Q: The target is a globin from Collembola, the springtails, or possibly one domain of it: MSLTAEEKTAVQDTWGVVAKDLKGNSIKVFLHFFTMFPEYQKLFRGFADTPMDQLPENRRFKAHAFTVVSAINGLIDNLDDPEMLCELLVKTGQNHAKRSIKIGDFKNLNDCLMDLFSKIFGEAWTPVAKSGWSKVFSVVLEKVAEGLKLNE

The starting design is a 69-residue minibinder: MSEFTEGLSPEERRELREALKAAADELGEYIAFNFGPVDEDNEEERDLYEFLSGLALAIYEFAERIPEQ

Where do they meet?

A: Two binder helices and their connecting loop cover a mostly helical site. The target offers nonpolar surface around Ala63, Phe66, Ala71 and Leu75, and positive charge at Lys23, Arg45, Arg59, Arg60, Lys62 and Arg99. All structures and binding effects here are computed, with no binder made or tested.

Q: What does changing the binder's Val38 to Phe do to the interaction?

A: Nothing notable, the prediction says. This loop residue keeps its contact with the target's Leu43 and Phe44 and now reaches Ile101, without evident benefit. The starting sequence remains the working design.

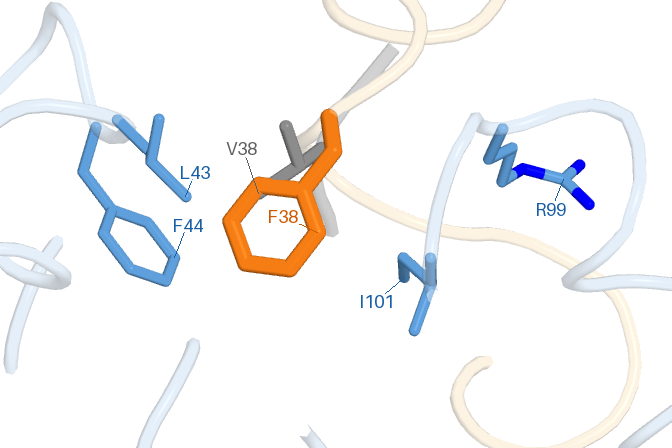
Val38 to Phe near the target's Leu43, Phe44, Arg99 and Ile101, with the old side chain gray, the new one orange and target residues blue. Dashes in these pictures mark polar contacts in a single prediction; a bond that most other predictions lack is treated as absent in the text.

Q: How does Glu61 to Lys, in the second helix, alter recognition?

A: Predicted recognition worsens sharply. The glutamate forms salt bridges with the target's Lys23, Arg59 and Lys62. With lysine, no reliable bound arrangement emerges, probably because repulsion replaces attraction.

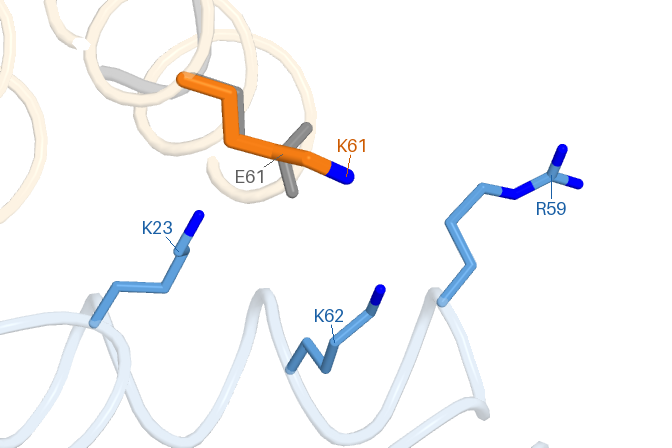
Glu61 to Lys beside the target's Lys23, Arg59 and Lys62.

Q: What does Glu61 to Arg do to the strength of the complex?

A: It greatly weakens the modelled complex. The salt bridges vanish, and arginine sits near the like charges of the target's Lys23 and Lys62, supporting the same explanation. Glu61 stays.

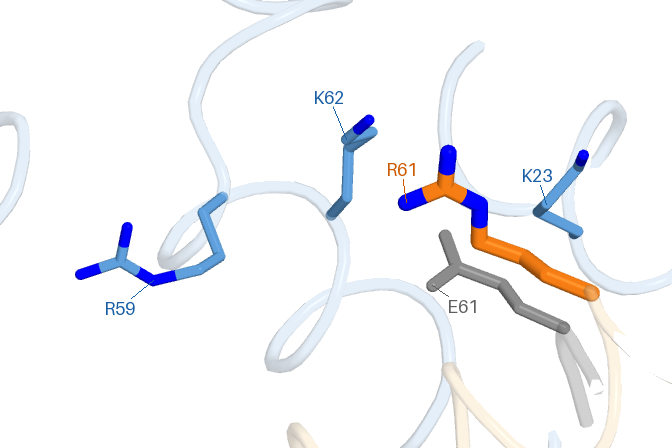
Glu61 to Arg beside the target's Lys23, Arg59 and Lys62.

Q: Would Phe33 to Tyr with Leu57 to Ile leave binding unaffected?

A: Yes, predicted binding is essentially unchanged. In the first helix, Tyr33 still rests against the target's Ala71, Leu75 and Leu88, losing Thr92 but adding backbone hydrogen bonds. In the second, Ile57 keeps the target's Lys23, Ala63 and Phe66 but leaves Arg59 and Lys62. Gains and losses may cancel, and neither substitution is kept.

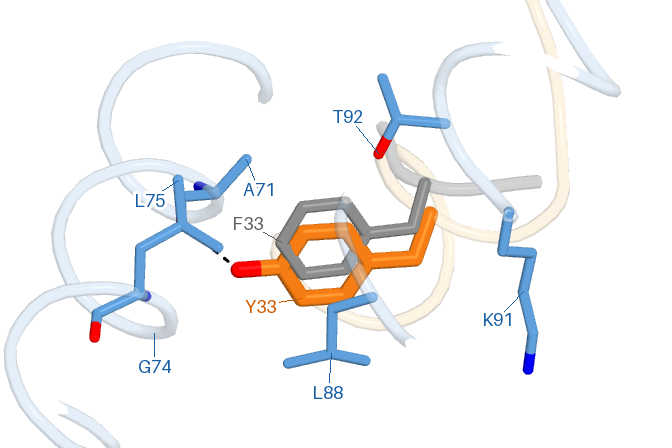
Phe33 to Tyr among target residues including Ala71, Leu75 and Leu88.

Q: What does Glu29 to Gln do to the interaction?

A: It is predicted to tighten it. Both side chains lie against the target's Ser70 and Gly74, but glutamate puts a negative charge near its Asp77. The neutral amide probably relieves that repulsion while preserving the fit. Gln29 joins the working design.

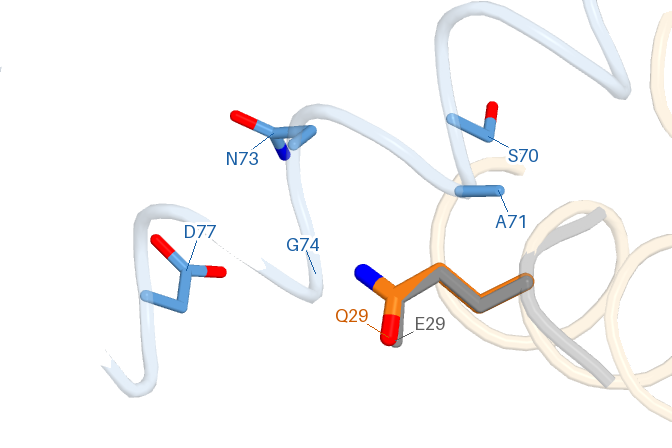
Glu29 to Gln near the target's Ser70, Gly74 and Asp77.

Q: How do Ala24 to Tyr and Gly28 to Gln alter recognition?

A: Computed recognition worsens. Tyr24 keeps alanine's contact with the target's Phe66 and hydrogen-bonds to Ser70, which Gln28 presses against more fully than glycine does. However, the binder's Asp25 loses its hydrogen bonds to the target's Ser70 and Asn73. The added bulk may displace this stretch of the first helix.

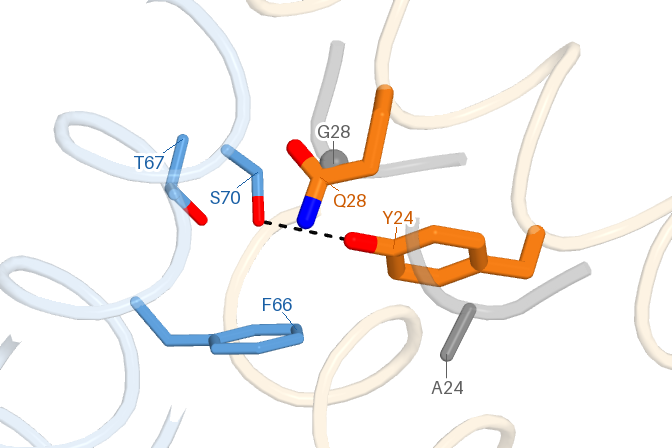
Ala24 to Tyr and Gly28 to Gln by the target's Phe66, Thr67 and Ser70.

Q: What do Phe35 to Met and Glu61 to Pro do to the complex's strength?

A: Its predicted strength falls steeply. Phe35 only grazes the target's His96 and Arg99, and methionine makes no lasting contact. Pro61 gives up the salt bridges, merely brushes the target's Lys23 and may distort its own helix. Proline is the likelier cause, though the pairing leaves that open.

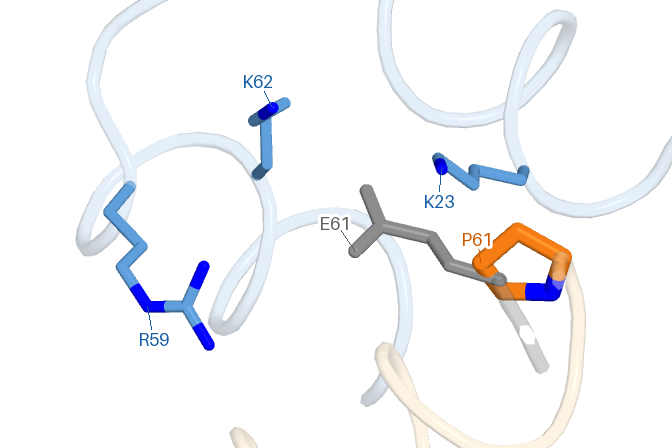
Glu61 to Pro beside the target's Lys23, Arg59 and Lys62.

Q: Would Ala24 to His with Ser53 to Tyr leave binding unaffected?

A: No, expected binding drops heavily. The small originals fit against the target's Phe66 and Ala63, respectively. Rings may be too bulky there, but this candidate has no dependable placement to show which one matters.

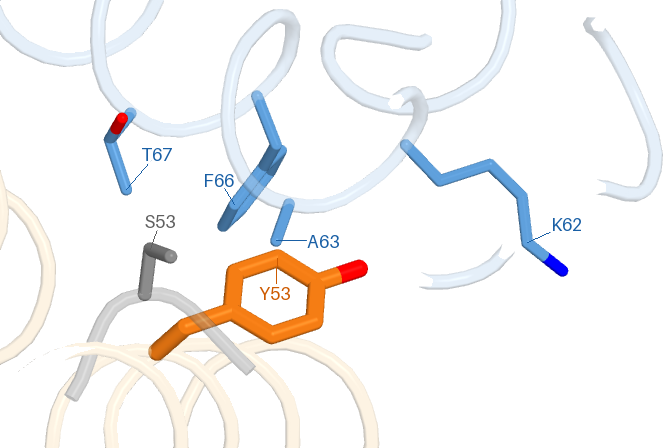
Ser53 to Tyr near the target's Lys62, Ala63, Phe66 and Thr67.

Q: What do Gly36 to Asp and Ala56 to Ile do to the interaction?

A: They loosen it severely in the prediction. Gly36, in the loop, skims the target's Arg99, while Ala56 sits against its Phe66. The candidate finds no convincing position, so lost loop flexibility and crowding by isoleucine are only possibilities.

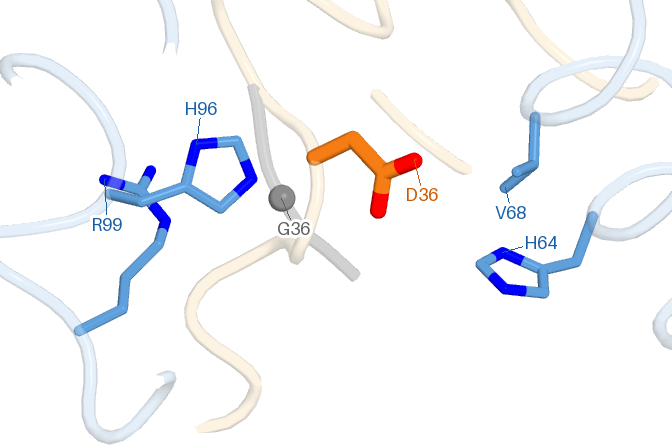
Gly36 to Asp near the target's His64, Val68, His96 and Arg99.

Q: How does Leu57 to Glu alter recognition?

A: Modelled recognition becomes much worse. Leucine nestles among the target's Ala63, Phe66, Lys23, Arg59 and Lys62. Glutamate loses Lys23 and Arg59 and forms no salt bridge, while the binder's Glu61 loses its bridge to that arginine. Despite the surrounding charges, this spot seems to need hydrocarbon, which lysine and arginine also offer along their stems.

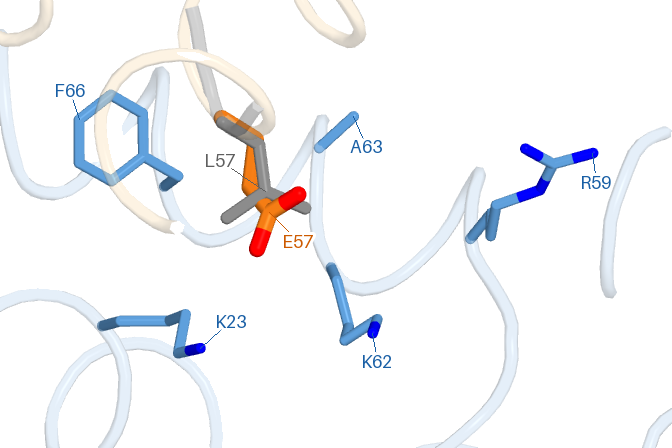
Leu57 to Glu among the target's Lys23, Arg59, Lys62, Ala63 and Phe66.

Q: What do Val38 to Asp and Arg46 to Tyr do to the complex's strength?

A: They are predicted to weaken it. Tyr46 keeps contact with the target's Arg45 while removing a like-charge pairing. Asp38, however, loses the target's Phe44 and puts a charge against its nonpolar Leu43, which may outweigh that relief. The binder's Tyr49 also slips off the target's Thr67.

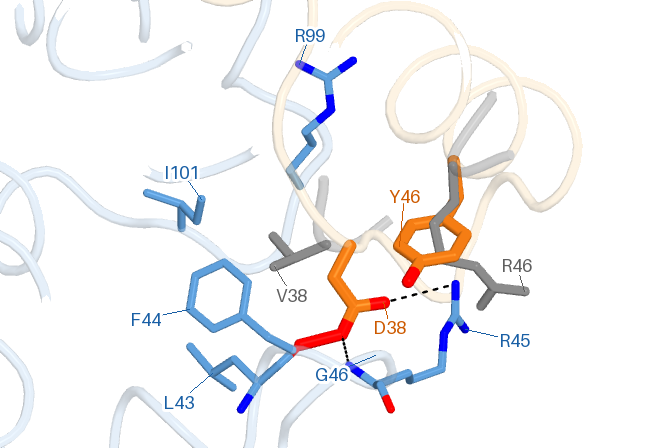
Val38 to Asp and Arg46 to Tyr near the target's Leu43, Phe44 and Arg45.

Q: Would Glu43 to Gln with Leu57 to Gln leave binding unaffected?

A: No, computed binding drops. Binder position 43 has no stable target contact either way. Gln57 retains only the target's Lys62 and Phe66, again suggesting that a polar group replaces leucine poorly. The binder's loop also leaves the target's Leu43 and Phe44.

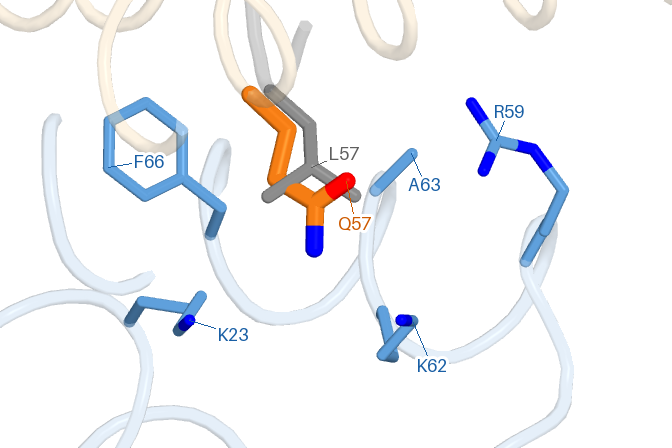
Leu57 to Gln among the target's Lys23, Arg59, Lys62, Ala63 and Phe66.

Q: What do Val38 to Phe and Glu50 to Tyr do to the interaction?

A: The predicted interaction tightens, and both enter the working design. Tyr50 gives up a salt bridge to the target's Arg60 but still lies against it, an arrangement that can suit aromatic rings. Phe38 leaves the target's Leu43 and Phe44 and just brushes Arg99. The binder's Pro37 shifts toward the target's Asn95, His96 and Arg99, though it does that in weaker candidates too. Phe38 alone made little difference earlier, which points to Tyr50 or the combination.

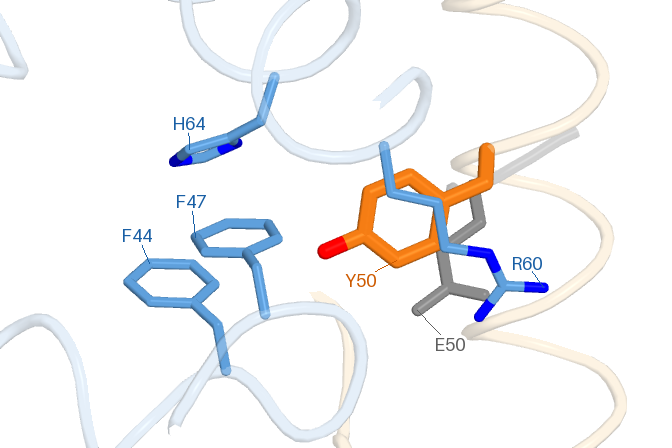
Glu50 to Tyr near the target's Phe44, Phe47, Arg60 and His64.

Q: How do Ile31 to Val and Glu43 to Asp alter recognition?

A: Predicted recognition improves, so both are carried forward. The shorter Val31 still meets the target's Thr67, and Asp43, like the glutamate, has no lasting target contact. The contacts do not explain the gain.

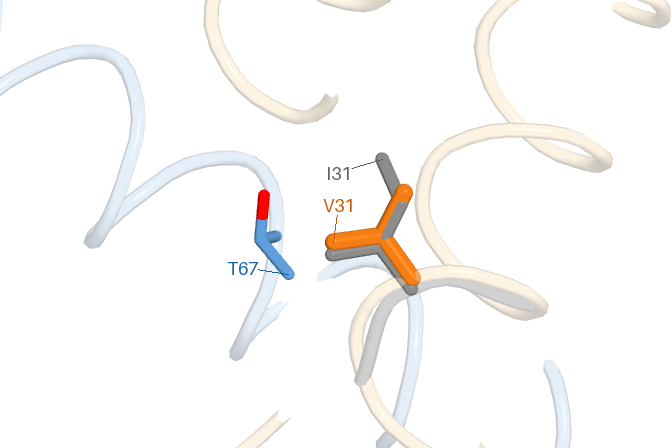
Ile31 to Val against the target's Thr67.

Q: What does Gly54 to Ile do to the complex's strength?

A: Nothing notable is predicted. Isoleucine settles against the target's Ala63, which glycine only skims, but the binder's Leu57 loses the target's Arg59 and its Tyr49 stops packing against the target's His64. These shifts may offset one another, and Gly54 stays.

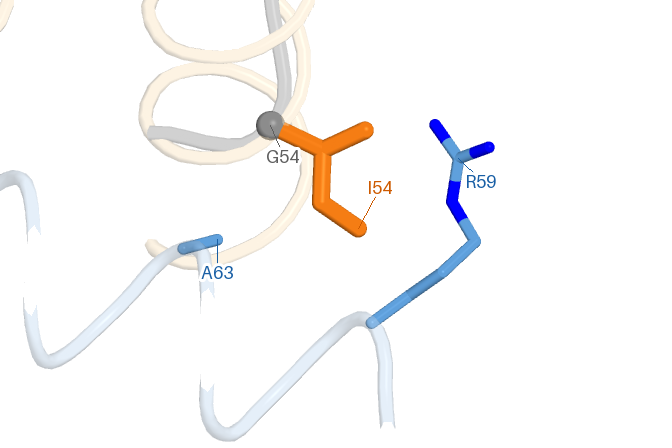
Gly54 to Ile near the target's Arg59 and Ala63.

Q: Would Phe33 to Leu with Leu57 to Phe leave binding unaffected?

A: No, it is expected to drop. Leu33 leaves the target's Ala71, Leu75 and Leu88 for Lys91 and Thr92. Phe57 loses the target's Arg59 and Ala63, and the binder's Glu61 loses its bridge to the target's Lys62. Either change of shape could spoil the fit.

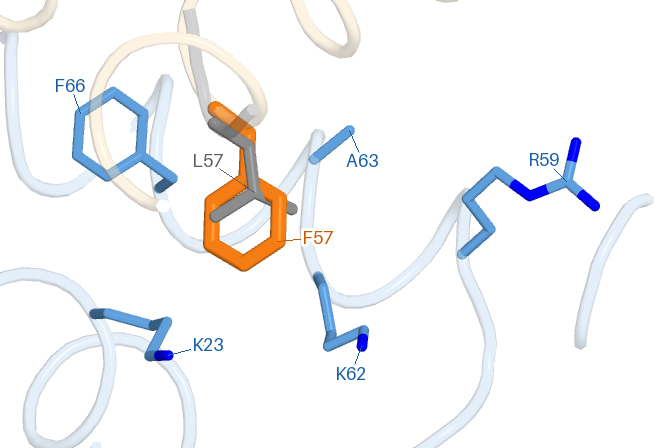
Leu57 to Phe, from the candidate with Leu33, among the target's Lys23, Arg59, Lys62, Ala63 and Phe66.

Q: What do Asp47 to Glu and Leu57 to Phe do to the interaction?

A: They loosen the modelled interaction. Either acid at position 47 bridges to the target's Arg60. Phe57 again misses the target's Arg59 and Ala63, and this time the binder's Glu61 loses its bridge to that arginine. The ring is the likelier problem, although it never appears alone.

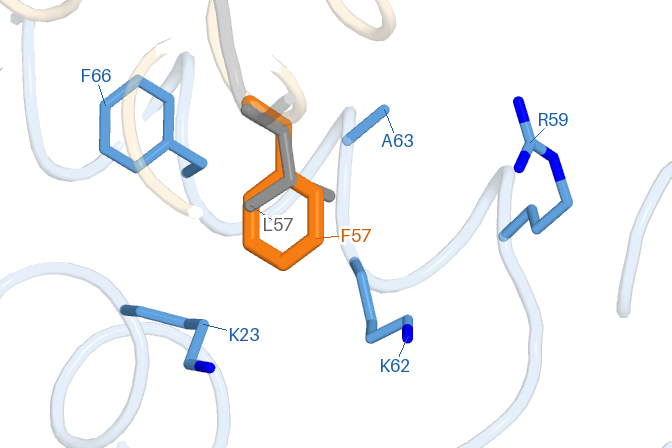
Leu57 to Phe, from the candidate with Glu47, among the target's Lys23, Arg59, Lys62, Ala63 and Phe66.

Q: Which design comes out best?

A: The one combining Glu29 to Gln, Ile31 to Val, Val38 to Phe, Glu43 to Asp and Glu50 to Tyr. It is predicted to bind far better than the start, with a confidently modelled interface.

Its sequence is: MSEFTEGLSPEERRELREALKAAADELGQYVAFNFGPFDEDNDEERDLYYFLSGLALAIYEFAERIPEQ

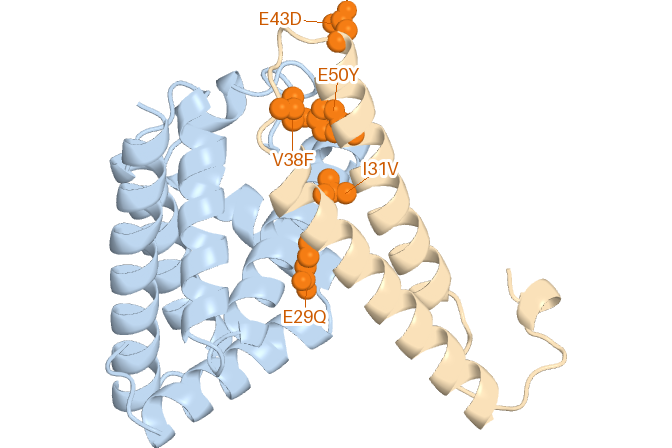
The final complex, with the target pale blue, the binder pale orange and side chains that differ from the start as orange spheres.

Q: What does this target want from a binder?

A: The predictions favor an acid at binder position 61, facing the target's Lys23, Arg59 and Lys62, and a branched nonpolar side chain at 57, against its Ala63 and Phe66. They favor an aromatic at 33, on the target's Ala71, Leu75 and Leu88, and neutral glutamine at 29, near its Asp77. Tyr50, against the target's Arg60, helps in company with Phe38, as does the pairing of Val31 and Asp43.

Avoid positive charge at 61 and glutamate at 57 above all. With less certainty, since these changes come in pairs, the predictions also discourage proline at 61, glutamine or phenylalanine at 57, leucine at 33, aspartate at 36 or 38, and larger side chains at 24, 28, 53 and 56.